The target was a DUF1667 domain-containing protein, and the sequence used may represent only one domain of it. Its binding site combined a strand and flanking loops with one face of a helix, which two helices of an 87-residue minibinder approached. All structures and binding effects described here came from computation, and none was measured experimentally.

Target sequence: MSENENRTFICIQCPVGCTVLVERAGDAVRLSGNQCKRGEEYVMQELANPTRVLTTTIWIRHGTHPLLPVRSREEIRKELMKACVRELSRVHVEAPVKCGEVVHKNVGGTGIDVVATRSIERRNHEKIHPGD

Starting binder sequence: SRRELVERFKSLAEEFAELAQGGSSMRELERVLREMSRIADALAEDDRKGRKLKLQFDANRQIFRENGDVDTFEAELEPIVRSLERD

Backbone model:
Amino acid sequence: MSENENRTFICIQCPVGCTVLVERAGDAVRLSGNQCKRGEEYVMQELANPTRVLTTTIWIRHGTHPLLPVRSREEIRKELMKACVRELSRVHVEAPVKCGEVVHKNVGGTGIDVVATRSIERRNHEKIHPGD
Amino acid sequence: SRRELVERFKSLAEEFAELAQGGSSMRELERVLREMSRIADALAEDDRKGRKLKLQFDANRQIFRENGDVDTFEAELEPIVRSLERD
């Protein structure tokens, strides 16, 4: 669950009672490869195309902090992570931003939006002194 | 020198990627991250670009510690290194 693919892959290769999804996750899966060949194949295909929530940071202007933590609203295929991260590295947003706010749409062409996981307030711009 | 620090950071980022792809233990990955952190600290003393790198690296490393997502963290190093080379 918290851990990623390599545990899952190992679980696939240990088809003893815990099947492909022996997936420890405790609840997730216990599929032993021996119990159901086709179910095993489906799980193996899904594991061969692993997905996960993208969690990263993006630059935010005029905030009380310069980096905004964000996450994808849904899981994204692992193979798309690099492209999504590269795209997000070019994104700059403007404070304020509220937790849950969509800050980037359709990341990497996936149809999946990216949301802020923390609120960041705007620095007080009135203190950029008109008379200074 | 700043150039030496940047080249060292890049080299460590490449080492991290190789170890991660090779399935190295978290202990080995953390060793490399500690060295990268030292370089990031030194770069932050040099200039604003270094301070931005340190902020980004530290934030991403914290996320990595929380979720263990090696692939995302490895991908995050790429734009950081590229940013160092631009300026």

In the starting model, binder helix 3 ran along the target strand: Lys52 and Gln56 rested against target Trp59, Asn60 hydrogen-bonded to Thr57, and Ile63 lay against Thr55 and Thr56. Binder helix 4 faced target Lys78, Lys82, Val85, Arg86 and Ser89, and its Glu76 hydrogen-bonded to target Thr56. Each trial introduced binder mutations into the working design, the best design up to that point, and was compared with it.

In trial 1, P79N was predicted to be neutral. Binder Pro79, in helix 4, had rested against target Ser89, whereas the asparagine only grazed Val85, Arg86 and Ser89. The position appeared to tolerate a small polar residue, but the mutation was not kept.

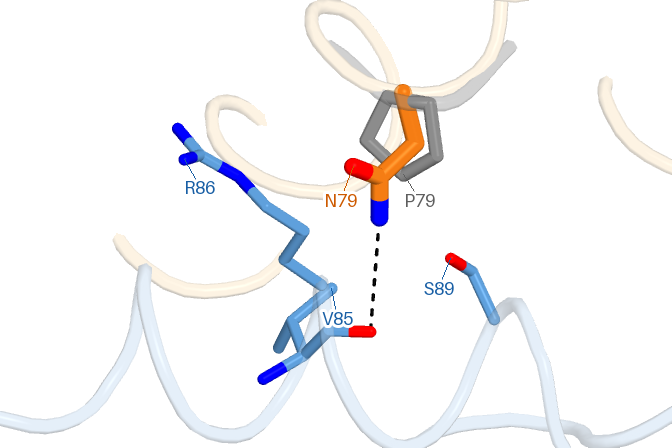
P79N with target Val85, Arg86 and Ser89; in the close-ups, the old side chain is gray, the new one orange and target residues blue. Each close-up shows one of several predicted models, with close polar atoms joined by dashes; the text follows the consensus of the predictions, so the two can differ.

Trial 2 tested T72W, which was computed to be strongly unfavorable. Binder Thr72, in helix 4, had sat just within reach of target Arg52, Leu54, Thr55, Met81 and Val85. With tryptophan, no reliable complex was obtained, suggesting that the space among these residues could not hold an indole ring.

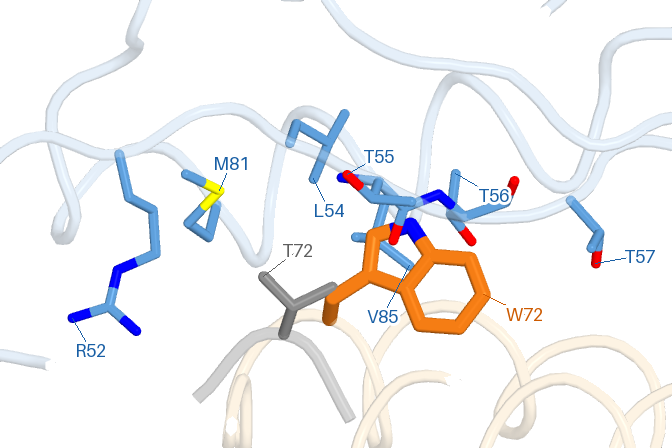
T72W overlaid on the earlier pose, with target Arg52, Leu54, Thr55, Thr56, Thr57, Met81 and Val85.

V70S, in trial 3, left predicted binding essentially unchanged. Neither valine nor serine at this helix 4 position made consistent contact with the target, and the starting sequence remained the working design.

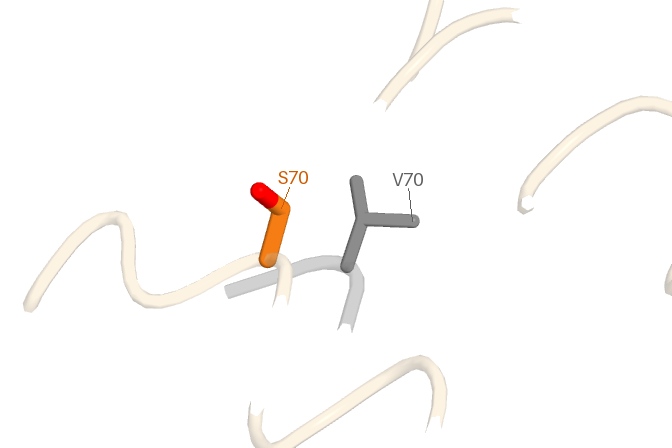
V70S, with no target residue near enough to be drawn.

In trial 4, A75L was predicted to diminish binding. Binder Ala75 had fitted against target Lys82 and Val85, and leucine additionally reached Met81. Other contacts shifted: binder Ile63 exchanged target Thr55 for Thr57 and Pro69, and binder Asp71 no longer lay against Lys78. The larger side chain may have nudged the helices out of a closer fit, and it was discarded.

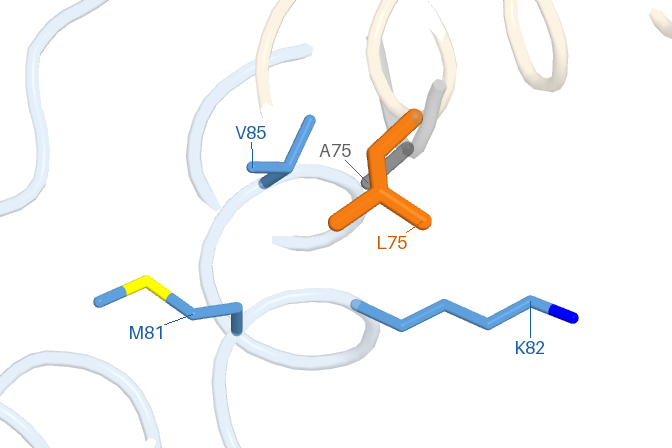
A75L with target Met81, Lys82 and Val85.

Trial 5 combined N60D, D69A and E78M and was predicted to be highly deleterious. The binder could no longer be placed with confidence. The mutations altered the amide that bonded to target Thr57, removed the salt bridge from binder loop residue Asp69 to target Arg52, and removed those from binder Glu78 to Lys82 and Arg86. Their individual effects could not be separated.

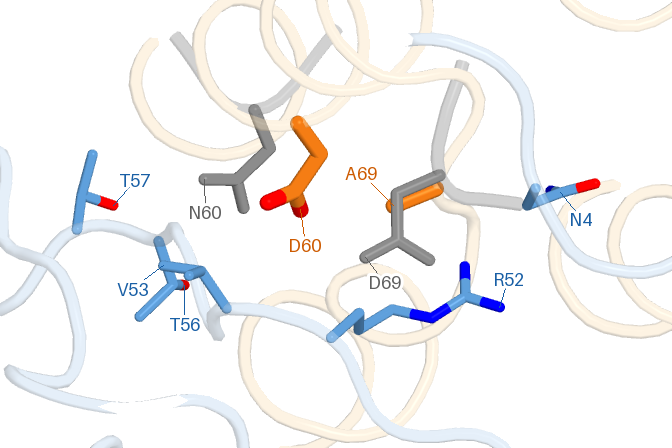
D69A and N60D overlaid on the earlier pose, with target Asn4, Arg52, Val53, Thr56 and Thr57.

N60D, D71N and A75H, made together in trial 6, were computed to be very unfavorable. Again, no dependable binding mode emerged. Besides the change opposite target Thr57, the variant neutralized binder Asp71, which had paired with target Arg52 and Lys78, and put a bulky ring where alanine had met Lys82 and Val85. Any of these could have contributed.

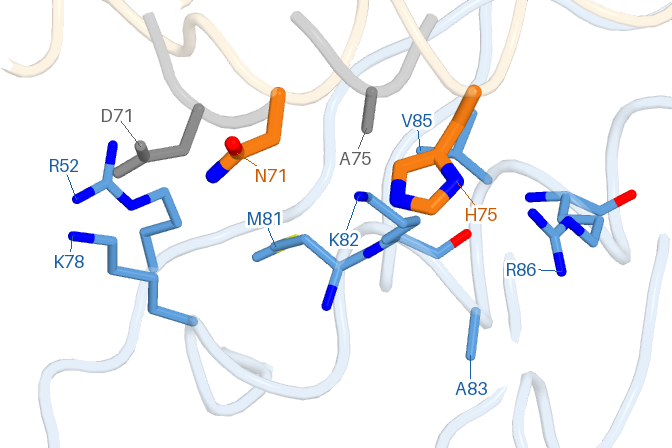
D71N and A75H overlaid on the earlier pose, with target Arg52, Lys78, Met81, Lys82, Ala83, Val85 and Arg86.

Trial 7 introduced R34S, I39V and N60V, which were predicted to diminish binding sharply. The position of the binder became uncertain. Binder Arg34 and Ile39 lay in helix 2 without persistent target contacts, so the likeliest cause was valine's inability to hydrogen-bond to target Thr57, although effects on the binder's fold were not excluded.

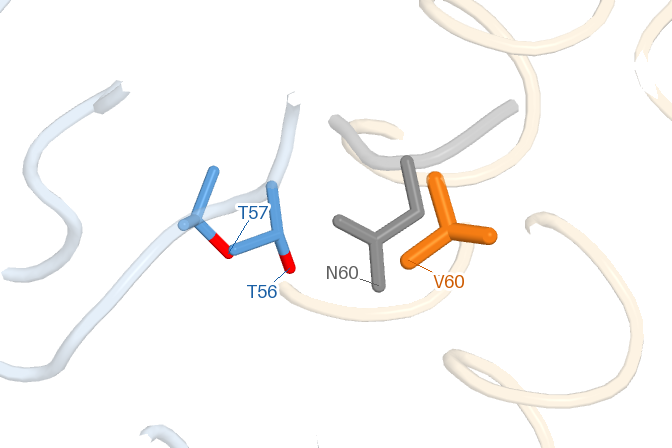
N60V with target Thr56 and Thr57.

In trial 8, T72V was predicted to boost binding. Where threonine had made only glancing contacts, valine settled against target Met81 and Val85. The exchange of a hydroxyl for a methyl group preserved size and branching, which probably suited a nonpolar patch too confined for tryptophan. Binder Glu74 replaced Glu78 as the salt-bridge partner of target Lys82, and binder Asp71 lost its bridge to target Arg52. This variant became the working design.

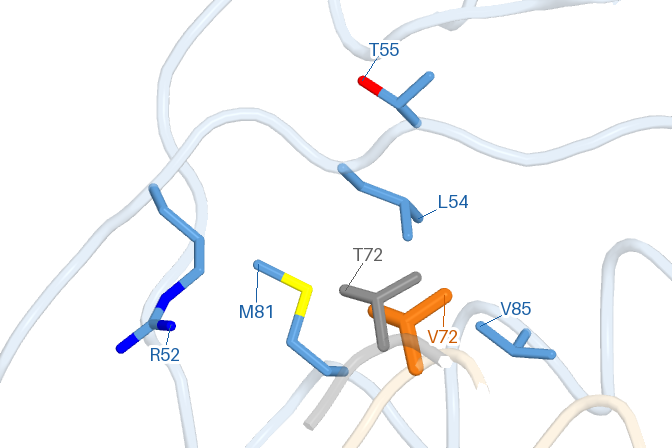
T72V with target Arg52, Leu54, Thr55, Met81 and Val85.

Trial 9 made N60V alone, and it was predicted to be severely deleterious. The hydrogen bond to target Thr57 was no longer possible, and no well-defined complex was found. This mutation would therefore probably have sufficed to explain trial 7, and the result pointed to binder Asn60 as a polar anchor on the strand.

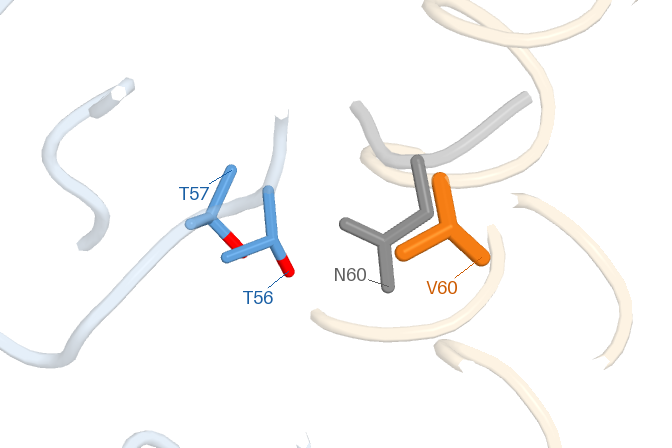
N60V with target Thr56 and Thr57.

D71K, in trial 10, was computed to be markedly unfavorable. Binder Asp71 had formed a salt bridge with target Lys78, and after the charge reversal the binder had no reliable placement. Lysine presumably turned an attraction into repulsion from this basic part of the target helix.

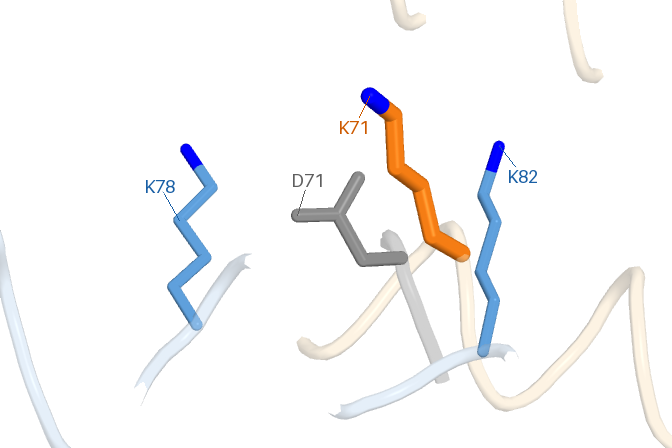
D71K overlaid on the earlier pose, with target Lys78 and Lys82.

Trial 11 combined K52R, L55V and P79N, a set predicted to be beneficial. In binder helix 3, Arg52 retained the lysine's contact with target Trp59, and Val55 rested against Leu67, which leucine had only brushed. Binder Asn79 stayed against Ser89, binder Arg82 gained contact with target Arg86, and Glu78 lost its salt bridge to that residue. A guanidinium group suits an aromatic ring, and valine may have fitted more snugly, but no single mutation could be credited. All three were carried forward.

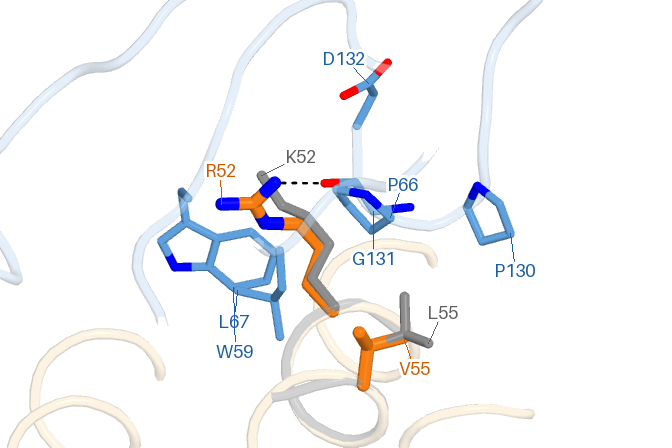
L55V and K52R, with the old binder overlaid on the new pose, beside target Trp59, Pro66, Leu67, Pro130, Gly131 and Asp132.

In trial 12, I63F was predicted to diminish binding. Phenylalanine at this helix 3 position kept the isoleucine's contacts with target Thr55 and Thr56 and added Thr57 and Pro69. The added contacts did not explain the decline, although a rigid ring may have fitted the strand less well. Ile63 was retained.

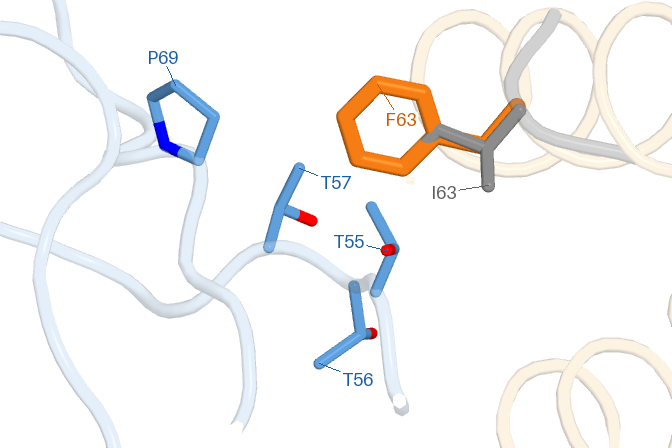
I63F with target Thr55, Thr56, Thr57 and Pro69.

Q56K, in trial 13, was computed to be favorable. Binder Gln56 had simply lain against target Trp59. Lysine kept that contact, reached Leu67 and hydrogen-bonded to Thr57, including its backbone, while binder Asn60 gained a hydrogen bond to target Thr56. The long side chain apparently served two purposes, covering nonpolar surface with its methylene groups and delivering a donor to the strand. The mutation joined the working design.

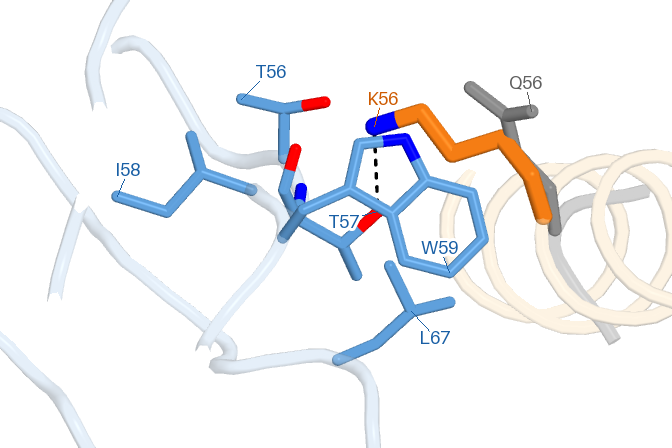
Q56K with target Thr56, Thr57, Ile58, Trp59 and Leu67.

Trial 14 brought together S24W, N60Y and E78I and was predicted to be strongly deleterious. Binder Tyr60 only skimmed target Thr56 and Thr57, to which asparagine had hydrogen-bonded, and binder Lys56 also lost its bonds to Thr57. Loop position 24 remained out of steady contact, and position 78 gave up only a marginal contact with Lys82. Disruption of the polar network by tyrosine was thus the most plausible cause, though it was not isolated.

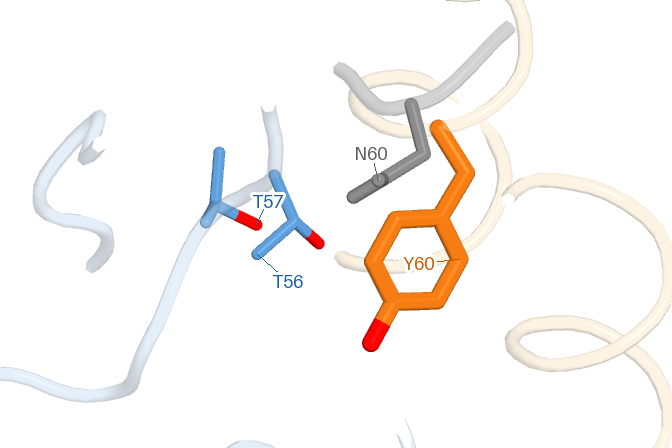
N60Y with target Thr56 and Thr57.

In trial 15, R52S, D69P and A75D were together computed to be highly unfavorable. The resulting complex was too uncertain to interpret. Serine was probably too short to cover target Trp59 as arginine had, proline constrained a binder loop near target Arg52 and Val53, and aspartate brought charge beside Val85. Which mattered most was unresolved.

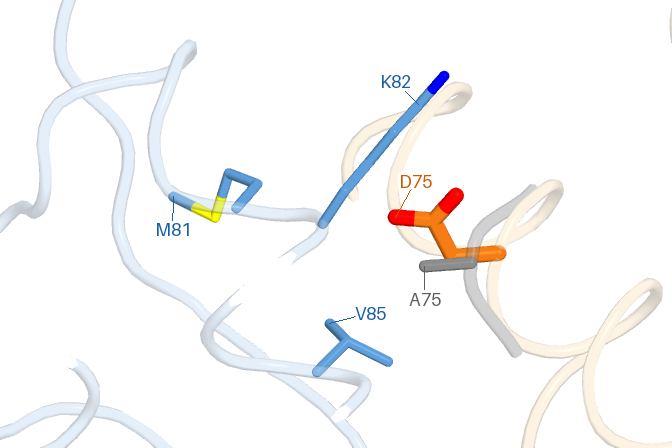
A75D with target Met81, Lys82 and Val85.

S24K, R52L and A75D, in trial 16, were predicted to diminish binding greatly. Binder Lys24 made no lasting target contact, Leu52 met target Trp59 and Pro66, and Asp75 added a salt bridge to Lys82 while staying against Val85. Binder Asp71 regained its bridge to target Arg52, but Val72 shifted from Met81 toward Leu54, and Asp71 and Glu74 lost close packing against Lys78 and Lys82. A charge at position 75 may have unsettled helix 4, although the loss of binder Arg52 could also have contributed. The variant was not kept.

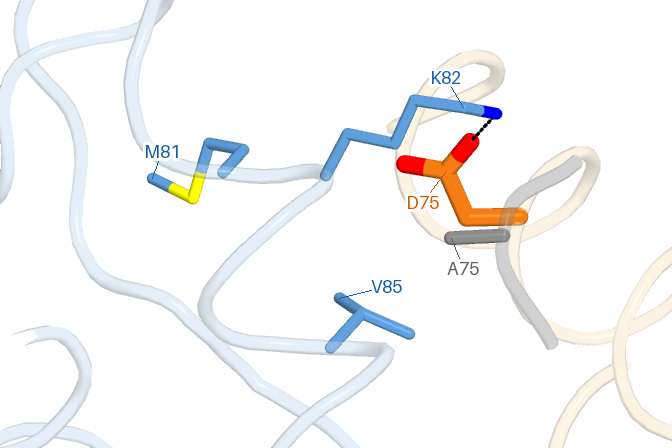
A75D with target Met81, Lys82 and Val85.

The best design overall was that of trial 13, carrying K52R, L55V, Q56K, T72V and P79N. It was predicted to bind far better than the starting design, with a confidently modelled interface.

Final binder sequence: SRRELVERFKSLAEEFAELAQGGSSMRELERVLREMSRIADALAEDDRKGRRLKVKFDANRQIFRENGDVDVFEAELENIVRSLERD

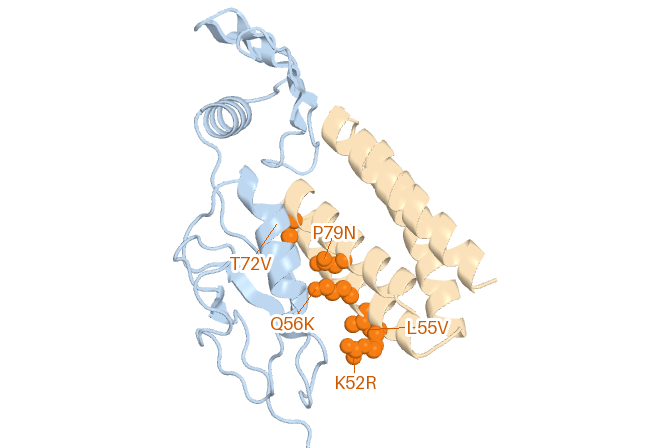
The final complex, with the target pale blue, the binder pale orange and side chains that differ from the start as orange spheres.

Along the target strand, the predictions favored hydrogen bonding from binder Asn60 and Lys56 to target Thr56 and Thr57, with Glu76 also bonding to Thr56 and Ile63 resting alongside. Binder Arg52 and Val55, introduced together, covered target Trp59 and Leu67. Along the target helix, they favored compact nonpolar residues, Val72 and Ala75, against the surface around Met81 and Val85, with acidic Asp71 and Glu74 paired to Lys78 and Lys82. Position 79 accepted proline or asparagine, the latter bonding to the backbone of target Val85 in the final model. The predictions disfavored replacing Asn60, placing a positive charge at position 71, and adding bulk at positions 63, 72 or 75, even where the larger side chain reached more of the target.